Side-chain replacements in a minibinder against lambda Cro

The target was the regulatory protein Cro from Escherichia phage lambda.

Target sequence: MEQRITLKDYAMRFGQTKTAKDLGVYQSAINKAIHAGRKIFLTINADGSVYAEEVKPFPSNKKTTA

Starting binder: SEKEELNFFRSLFRTIYKGAKSPKRAVRTFLNHFDELSESSKNILTDAFIDYAAGEMSAKTVINAIKKEAKSSRLRRILIAAFLEFVKLRQ

Modelled complex:
Amino acid sequence: MEQRITLKDYAMRFGQTKTAKDLGVYQSAINKAIHAGRKIFLTINADGSVYAEEVKPFPSNKKTTA
Amino acid sequence: SEKEELNFFRSLFRTIYKGAKSPKRAVRTFLNHFDELSESSKNILTDAFIDYAAGEMSAKTVINAIKKEAKSSRLRRILIAAFLEFVKLRQ
């Protein structure tokens, strides 16, 4: 079975710059996603490749603010 | 924690090793995750792991090569953990 890890933990292990490179996005997108608390999980395949999946509630979660 | 981090990398190495076409391919694939290592350092360390497996290099010599090629103490610990996992997987 491949290794599965949260985006936050992956970035902590490998750094945001490498994380962005592996996912084909800008580093700012990684930082923004982590700070927004998005539920993003990476799978590390045995061949070294990495892909990401995001879990979103259905229906979309609406924030409540006071 | 450092313990949780080393366990993660041991597990990652094991996953790559079990899925790779050869031990050499596994070692190279694992090392490719570390941009801190130059291509030369990846070649040197891959060859060192394989020379160990062939009985042509001692474990001490491989560990010394890791210490020479890995510039941070964190990376050294990760690569030593991976080498010890390589040793375990080969029996």
């Amino acid at each position: 079975m491949e290794q599965r890890i949260t985006l936050k933990d992956y970035a902590m292990r490998f750094g945001q710059t490498k994380t962005a490179k592996d996912l084909g996005v800008y580093q700012s997108a990684i930082n923004k996603a982590i700070h927004a608390g998005r539920k993003i999980f990476l799978t590390i395949n045995a061949d070294g490749s990495v892909y990401a999946e995001e879990v979103k509630p259905f229906p979309s979660n609406k924030k409540t603010t006071a | 924690s450092e313990k949780e981090e080393l366990n993660f990398f041991r597990s990652l190495f094991r996953t790559i090793y079990k899925g790779a076409k050869s031990p050499k391919r596994a070692v190279r694939t694992f090392l490719n995750h570390f941009d801190e290592l130059s291509e030369s350092s990846k070649n040197i360390l891959t060859d060192a792991f394989i020379d160990y497996a062939a009985g042509e290099m001692s474990a001490k010599t491989v560990i010394n090569a890791i210490k020479k090629e890995a510039k941070s103490s964190r990376l050294r610990r990760i690569l030593i953990a991976a080498f010890l996992e390589f040793v375990k997987l080969r029996q």

All structures and changes in binding described here were computed, not measured.

The first design combined K3E, I16R, S40K and A82V. Of the original residues, only I16, in helix 1, had a steady partner, target A46. The set was predicted to hurt binding relative to the starting binder, which remained the reference (the best design so far). No reliable pose emerged. Arginine may have suited the nonpolar contact poorly, but its effect was not isolated.

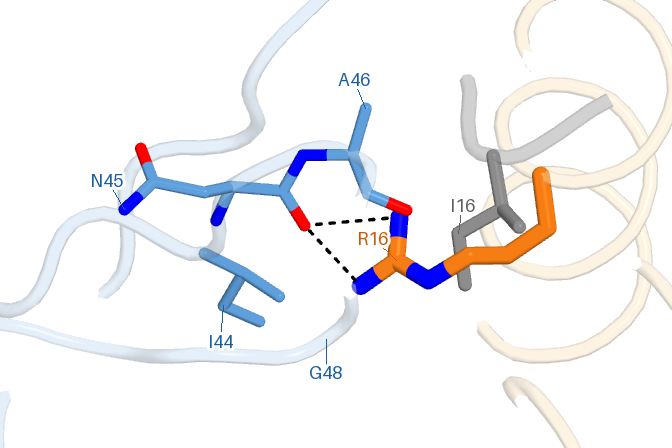
I16R is shown with the old side chain in gray, the new one in orange, and target I44, N45, A46 and G48 in blue. Here and below, any dashes link polar atoms that lie close in one sampled model; the discussion ignores those that don't recur across predictions.

Next came H33Y, F34Y and D35W, around the end of helix 2. H33 had rested against target F14 and G48 and hydrogen-bonded to target K18, while D35 formed a salt bridge with target K21. This variant's predicted affinity was lower than the reference's. Its placement was uncertain, though losing an acid beside the target's lysines plausibly contributed.

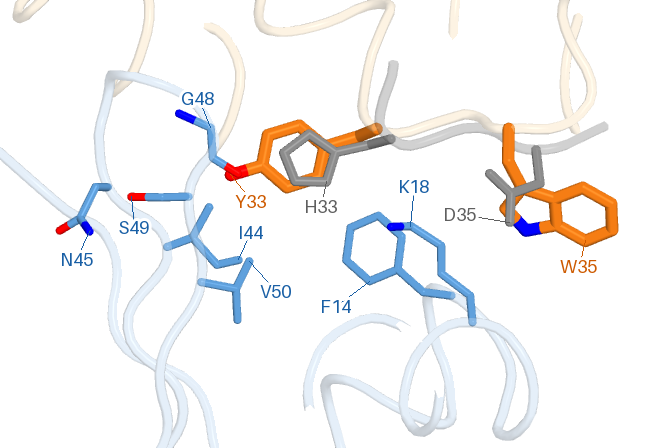
H33Y and D35W are shown with target F14, K18, I44 and G48.

L12S shortened a helix 1 leucine that lay against target I44. With serine introduced, predicted affinity held about steady, and the reference was kept. S12 still touched that isoleucine, but the pose shifted, moving binder F8 away from target R13 and F14 toward target Q3 and R4. The new contacts may have offset those lost.

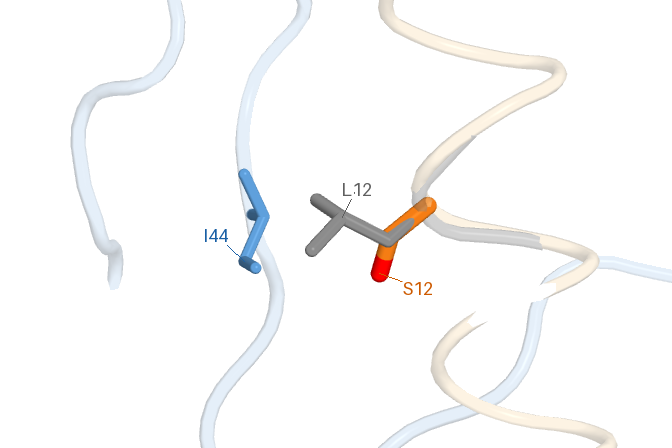
L12S is shown beside target I44, with the old binder overlaid on the new pose.

F8W enlarged a helix 1 ring seated among target I5, R13, F14 and I44. Once it was introduced, the modelled interaction strengthened, and this design became the reference. W8 kept those partners and added target Q3, while binder F34 and R74 gained packing against target F14 and R13, respectively. The broader indole probably covered this largely nonpolar patch more fully.

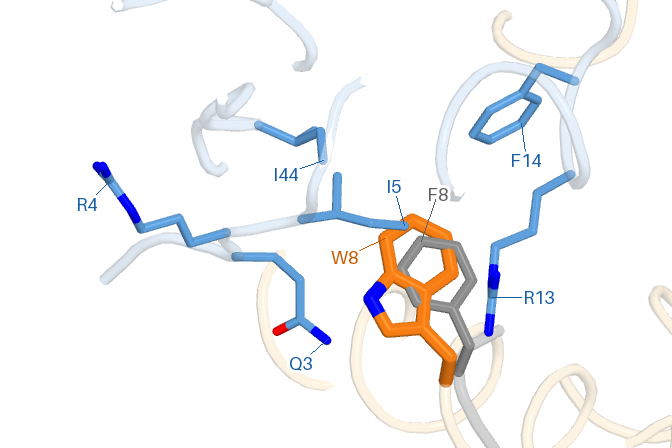
F8W is shown among target Q3, I5, R13, F14 and I44.

F9T, T15I and G19I all fell in helix 1. F9 had contacted target R13 and F14, T15 had touched target M1 and E2 and hydrogen-bonded to target Q3, and G19 had grazed target A46. Together they were predicted to hurt binding badly, leaving no dependable pose. Lost aromatic packing or crowding at position 19 could have been responsible.

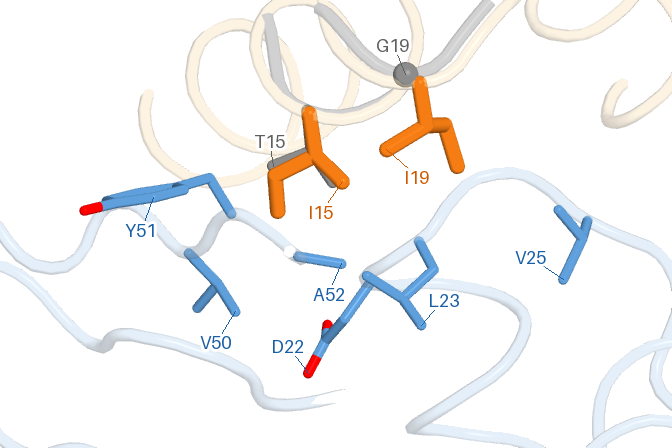
T15I and G19I are overlaid on the new pose near target D22, L23, V50 and Y51.

G19M alone put a long side chain on that glycine beside target A46. Computed affinity was far lower than the reference's. M19 settled against target A46, while binder I16 lost its contact there. This suggested that bulk at position 19 displaced useful packing.

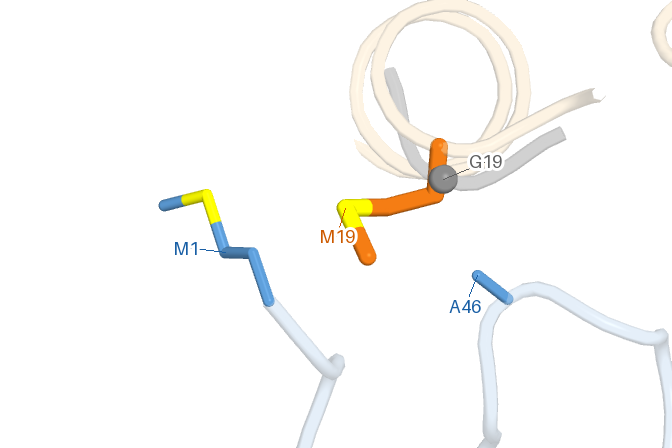
G19M is shown with target M1 and A46.

E4W, E5Y and R74E changed the residues around target R13. E4 had brushed it, E5 had leaned on it, and R74, from helix 5, had both touched it and hydrogen-bonded to its backbone. With these introduced, predicted affinity fell sharply. The pose was unresolved, but glutamate could not have donated arginine's hydrogen bond, which was one possible cost.

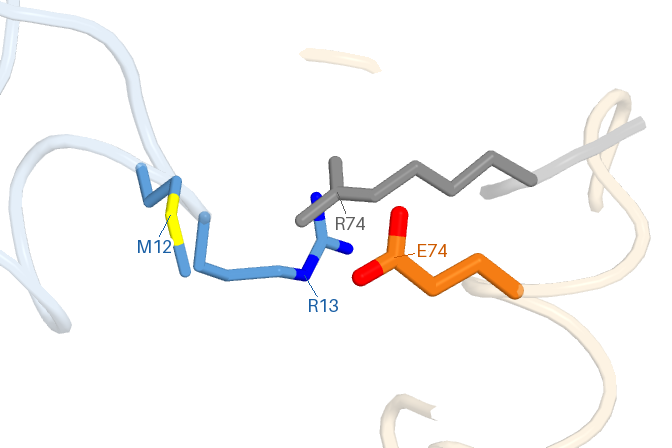
R74E is shown with target M12 and R13.

R74V changed only that arginine. Once it was introduced, the modelled interaction probably weakened, so the reference stood. V74 made no lasting target contact, presumably because valine lacked both the reach and the hydrogen-bond donors.

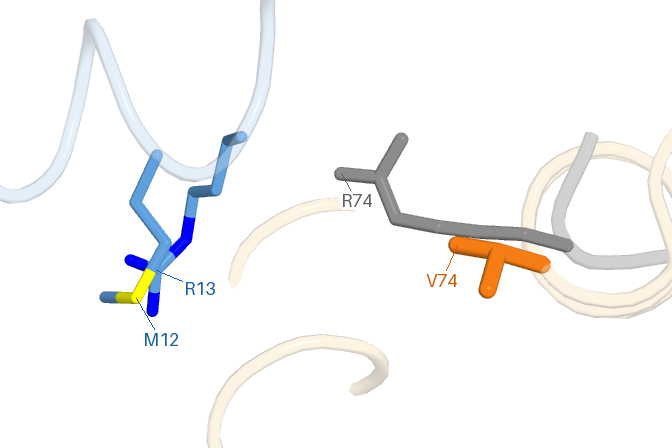
R74V is shown beside target M12 and R13.

T15I, H33R and I50L followed. T15 had contacted the target's N-terminal residues, H33 had met target F14, K18 and G48, and I50, in helix 3, had no steady partner. The combination was predicted to help binding and became the reference. I15 lay against target M1, E2, Q3 and A46, while L50 made no steady contact. R33 stayed on target F14, hydrogen-bonded to the target G48 backbone and formed a salt bridge with target D22. It also sat near the like charge of target K18, perhaps eased by a new salt bridge from binder D35 to that lysine. Better packing and charge pairing were both plausible, but the credit could not be divided.

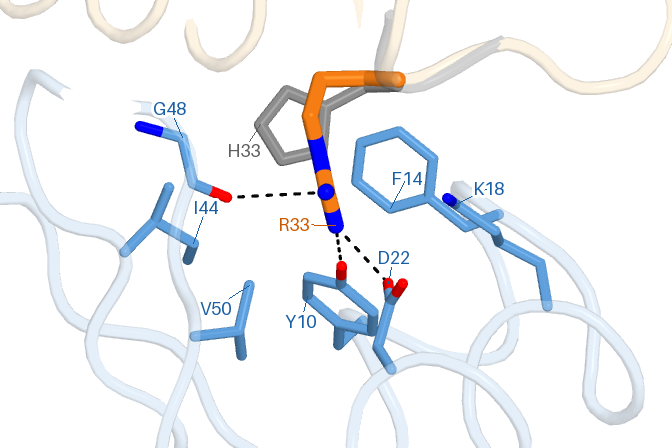
H33R is shown with target F14, K18, D22 and G48.

W8F came with E56D, A59K and T61E. Only W8 had steadily engaged the target, at Q3, I5, R13, F14 and I44. This variant's predicted affinity was far below the reference's. F8 kept the same partners, but binder E5 lost target R13 and binder F34 lost target F14. The earlier F8W result pointed toward the smaller ring, although the other replacements may have contributed.

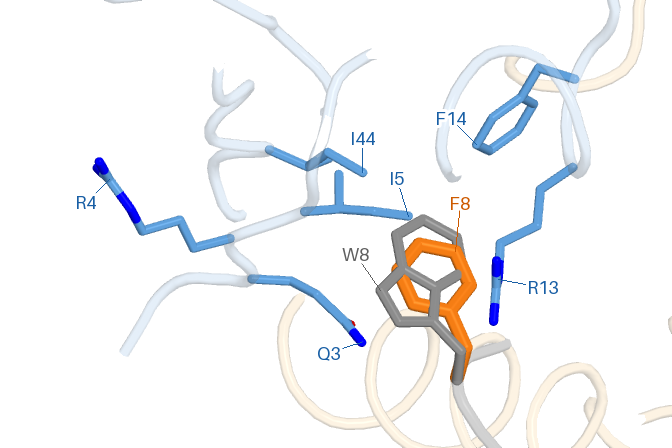
W8F is shown among target Q3, I5, R13, F14 and I44.

Another design combined L12Q, I15T, G19A and R33H. L12 had touched target Q3 and I44, I15 the target's N-terminus, G19 only the edge of target A46, and R33 target F14, D22 and G48. With these introduced, computed affinity fell steeply, and no trustworthy pose was found. Reduced hydrophobic packing and removal of the arginine's salt bridge were possible causes.

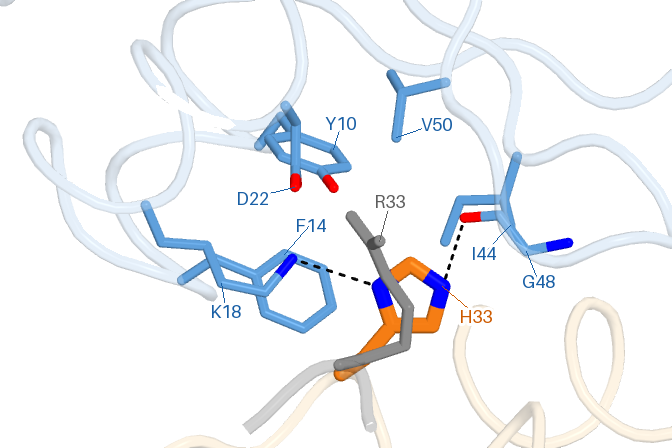
R33H is shown with target F14, K18, D22 and G48.

W8M, S11Q and I15T replaced residues touching target Q3, only lightly in the case of S11, while R74F replaced a partner of target R13. Once they were introduced, the modelled interaction weakened greatly. The binder could not be placed reliably, perhaps because it had lost both the indole and the arginine's hydrogen bond.

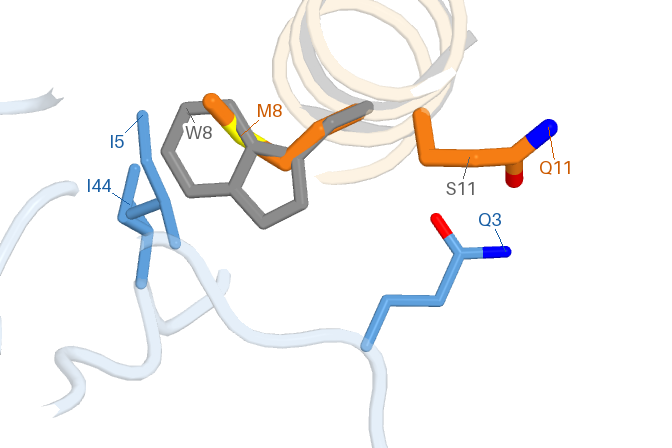
W8M and S11Q are overlaid on the new pose near target Q3, I5 and I44.

G19A, R25Q, T29I and A59K came next. G19 had skimmed target A46 and T29, in helix 2, had rested on target D47, while R25 and A59 had no steady partners. The set was predicted to help binding and became the reference. Q25 hydrogen-bonded to the backbone of target A46 and I29 packed against that alanine, whereas A19 and K59 made no steady contact. Binder W8 traded target Q3 and I5 for target D9 and Y10, and binder E5 gained a salt bridge with target R13. A better fit of helix 2 to the target loop may have helped, though no replacement was isolated.

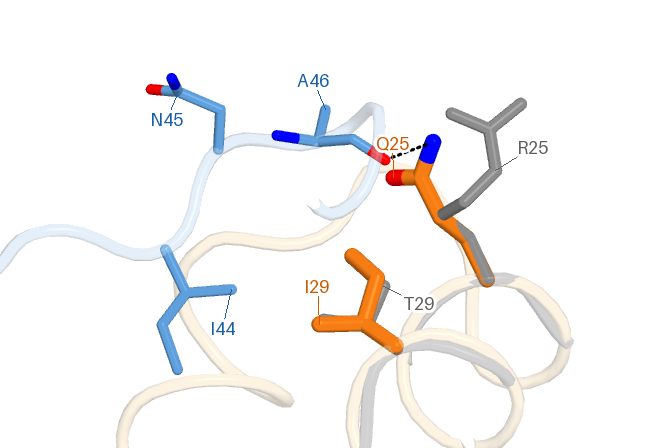
T29I and R25Q are overlaid on the new pose near target I44, N45 and A46.

W8F, R33F, F34M and E56D were then combined. W8, R33 and F34 had all touched target F14, with R33 also pairing with target D22. Predicted affinity was far lower than the reference's, with no convincing pose. Disturbing the packing around that ring while removing a salt bridge was a likely explanation.

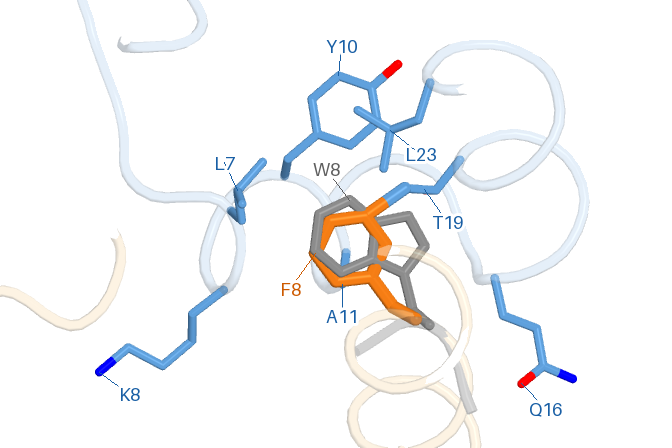
W8F is overlaid on the new pose near target L7, Y10, A11 and Q16.

E4L, F9E, Q25M and D35E spanned the interface. E4 had grazed target R13, F9 had covered target R13 and F14, Q25 had bonded to target A46, and D35 had paired with target K18 and K21. With these introduced, predicted affinity dropped sharply and the pose became uncertain. A charge in place of the F9 ring was one suspect, and the loss of the Q25 amide another.

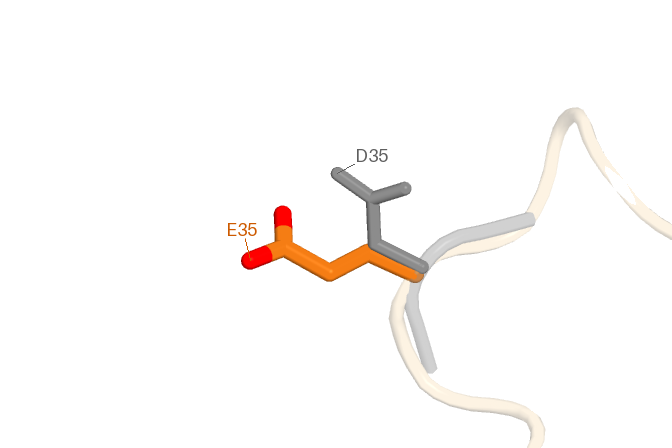
D35E is overlaid on the new pose, with no target residue near enough to draw.

E4W alone replaced the helix 1 glutamate at the fringe of target R13. Once it was introduced, the modelled interaction weakened greatly. W4 itself hardly touched the target, but binder E5 lost its salt bridge, and binder W8 moved from target D9 and Y10 back to target Q3 and I5. The cost therefore seemed indirect, arising from added bulk or lost negative charge.

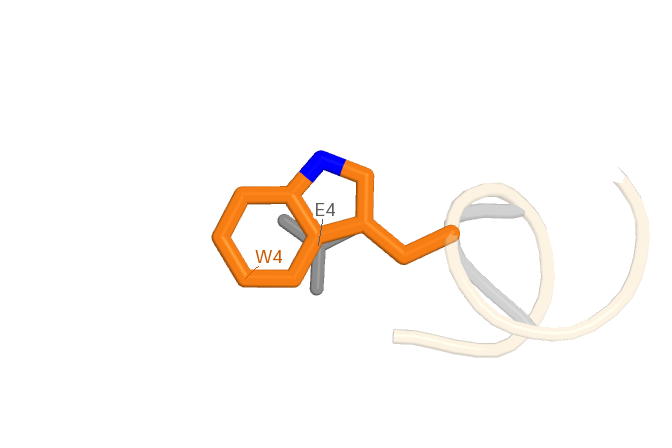
E4W is overlaid on the new pose, with no target residue within drawing range.

E5Q neutralized the glutamate paired with target R13. It was predicted to hurt binding severely. Q5 still touched that arginine but could not form a salt bridge, binder W8 again moved toward target Q3 and I5, and binder L12 lost target I5. Since glutamine is close to glutamate in size, charge was probably what mattered.

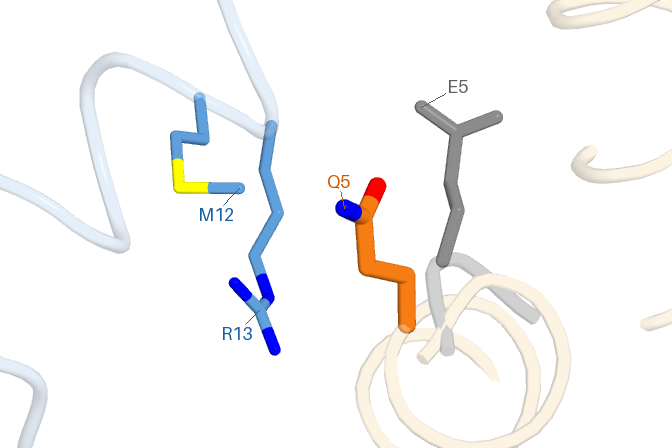
E5Q is shown with target M12 and R13.

W8Q, I15K, I29E and R33W were tried together. W8 had contacted target D9, Y10, R13 and F14, I15 target Q3 and I5, I29 target A46, and R33 target F14, D22 and G48. This variant's computed affinity was far below the reference's. No reliable pose was available, but making packing residues polar while removing the arginine likely mismatched the surface.

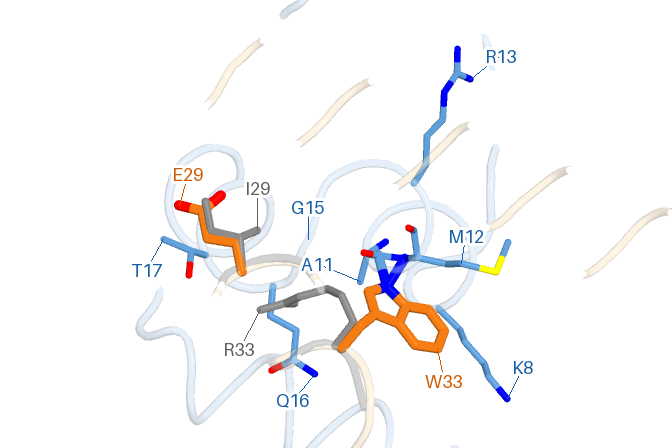
R33W and I29E are overlaid on the new pose near target K8, M12, R13 and Q16.

The best design overall carried F8W, T15I, G19A, R25Q, T29I, H33R, I50L and A59K. It was predicted to bind far better than the starting binder, with moderate confidence in the modelled interface.

Final binder: SEKEELNWFRSLFRIIYKAAKSPKQAVRIFLNRFDELSESSKNILTDAFLDYAAGEMSKKTVINAIKKEAKSSRLRRILIAAFLEFVKLRQ

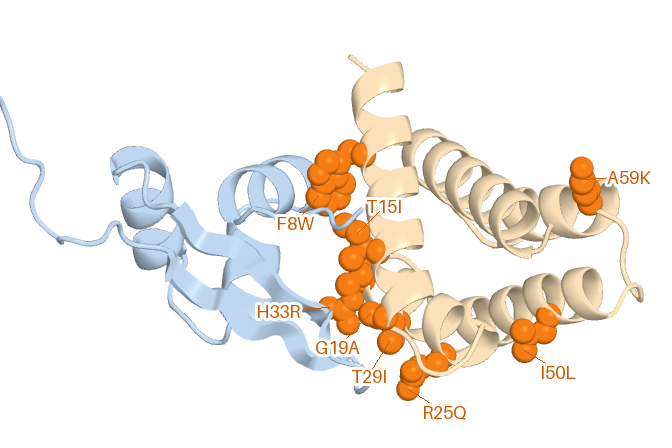
The final complex is shown with the target in pale blue, the binder in pale orange, and side chains that differ from the start as orange spheres.

The predictions favored hydrophobic packing around target F14, supplied by binder W8, F9, L12 and F34, with tryptophan preferred over phenylalanine at position 8. Binder isoleucines at 15, 16 and 29 extended it to target I5, I44 and A46. Around that center they favored complementary charges: E5 for target R13, R33 for target D22, and D35 for target K18 and K21. Binder Q25 and R74 added hydrogen bonds to the target backbone. Single replacements supported W8 and E5 most clearly and R74 tentatively, while position 12 tolerated serine in the starting binder. The other preferences rested on grouped changes and modelled contacts.

The predictions argued against neutralizing binder E5, placing tryptophan at position 4, putting a bulky residue at position 19, or making several packing residues polar at once. Even positions that scarcely touched the target could be costly to change.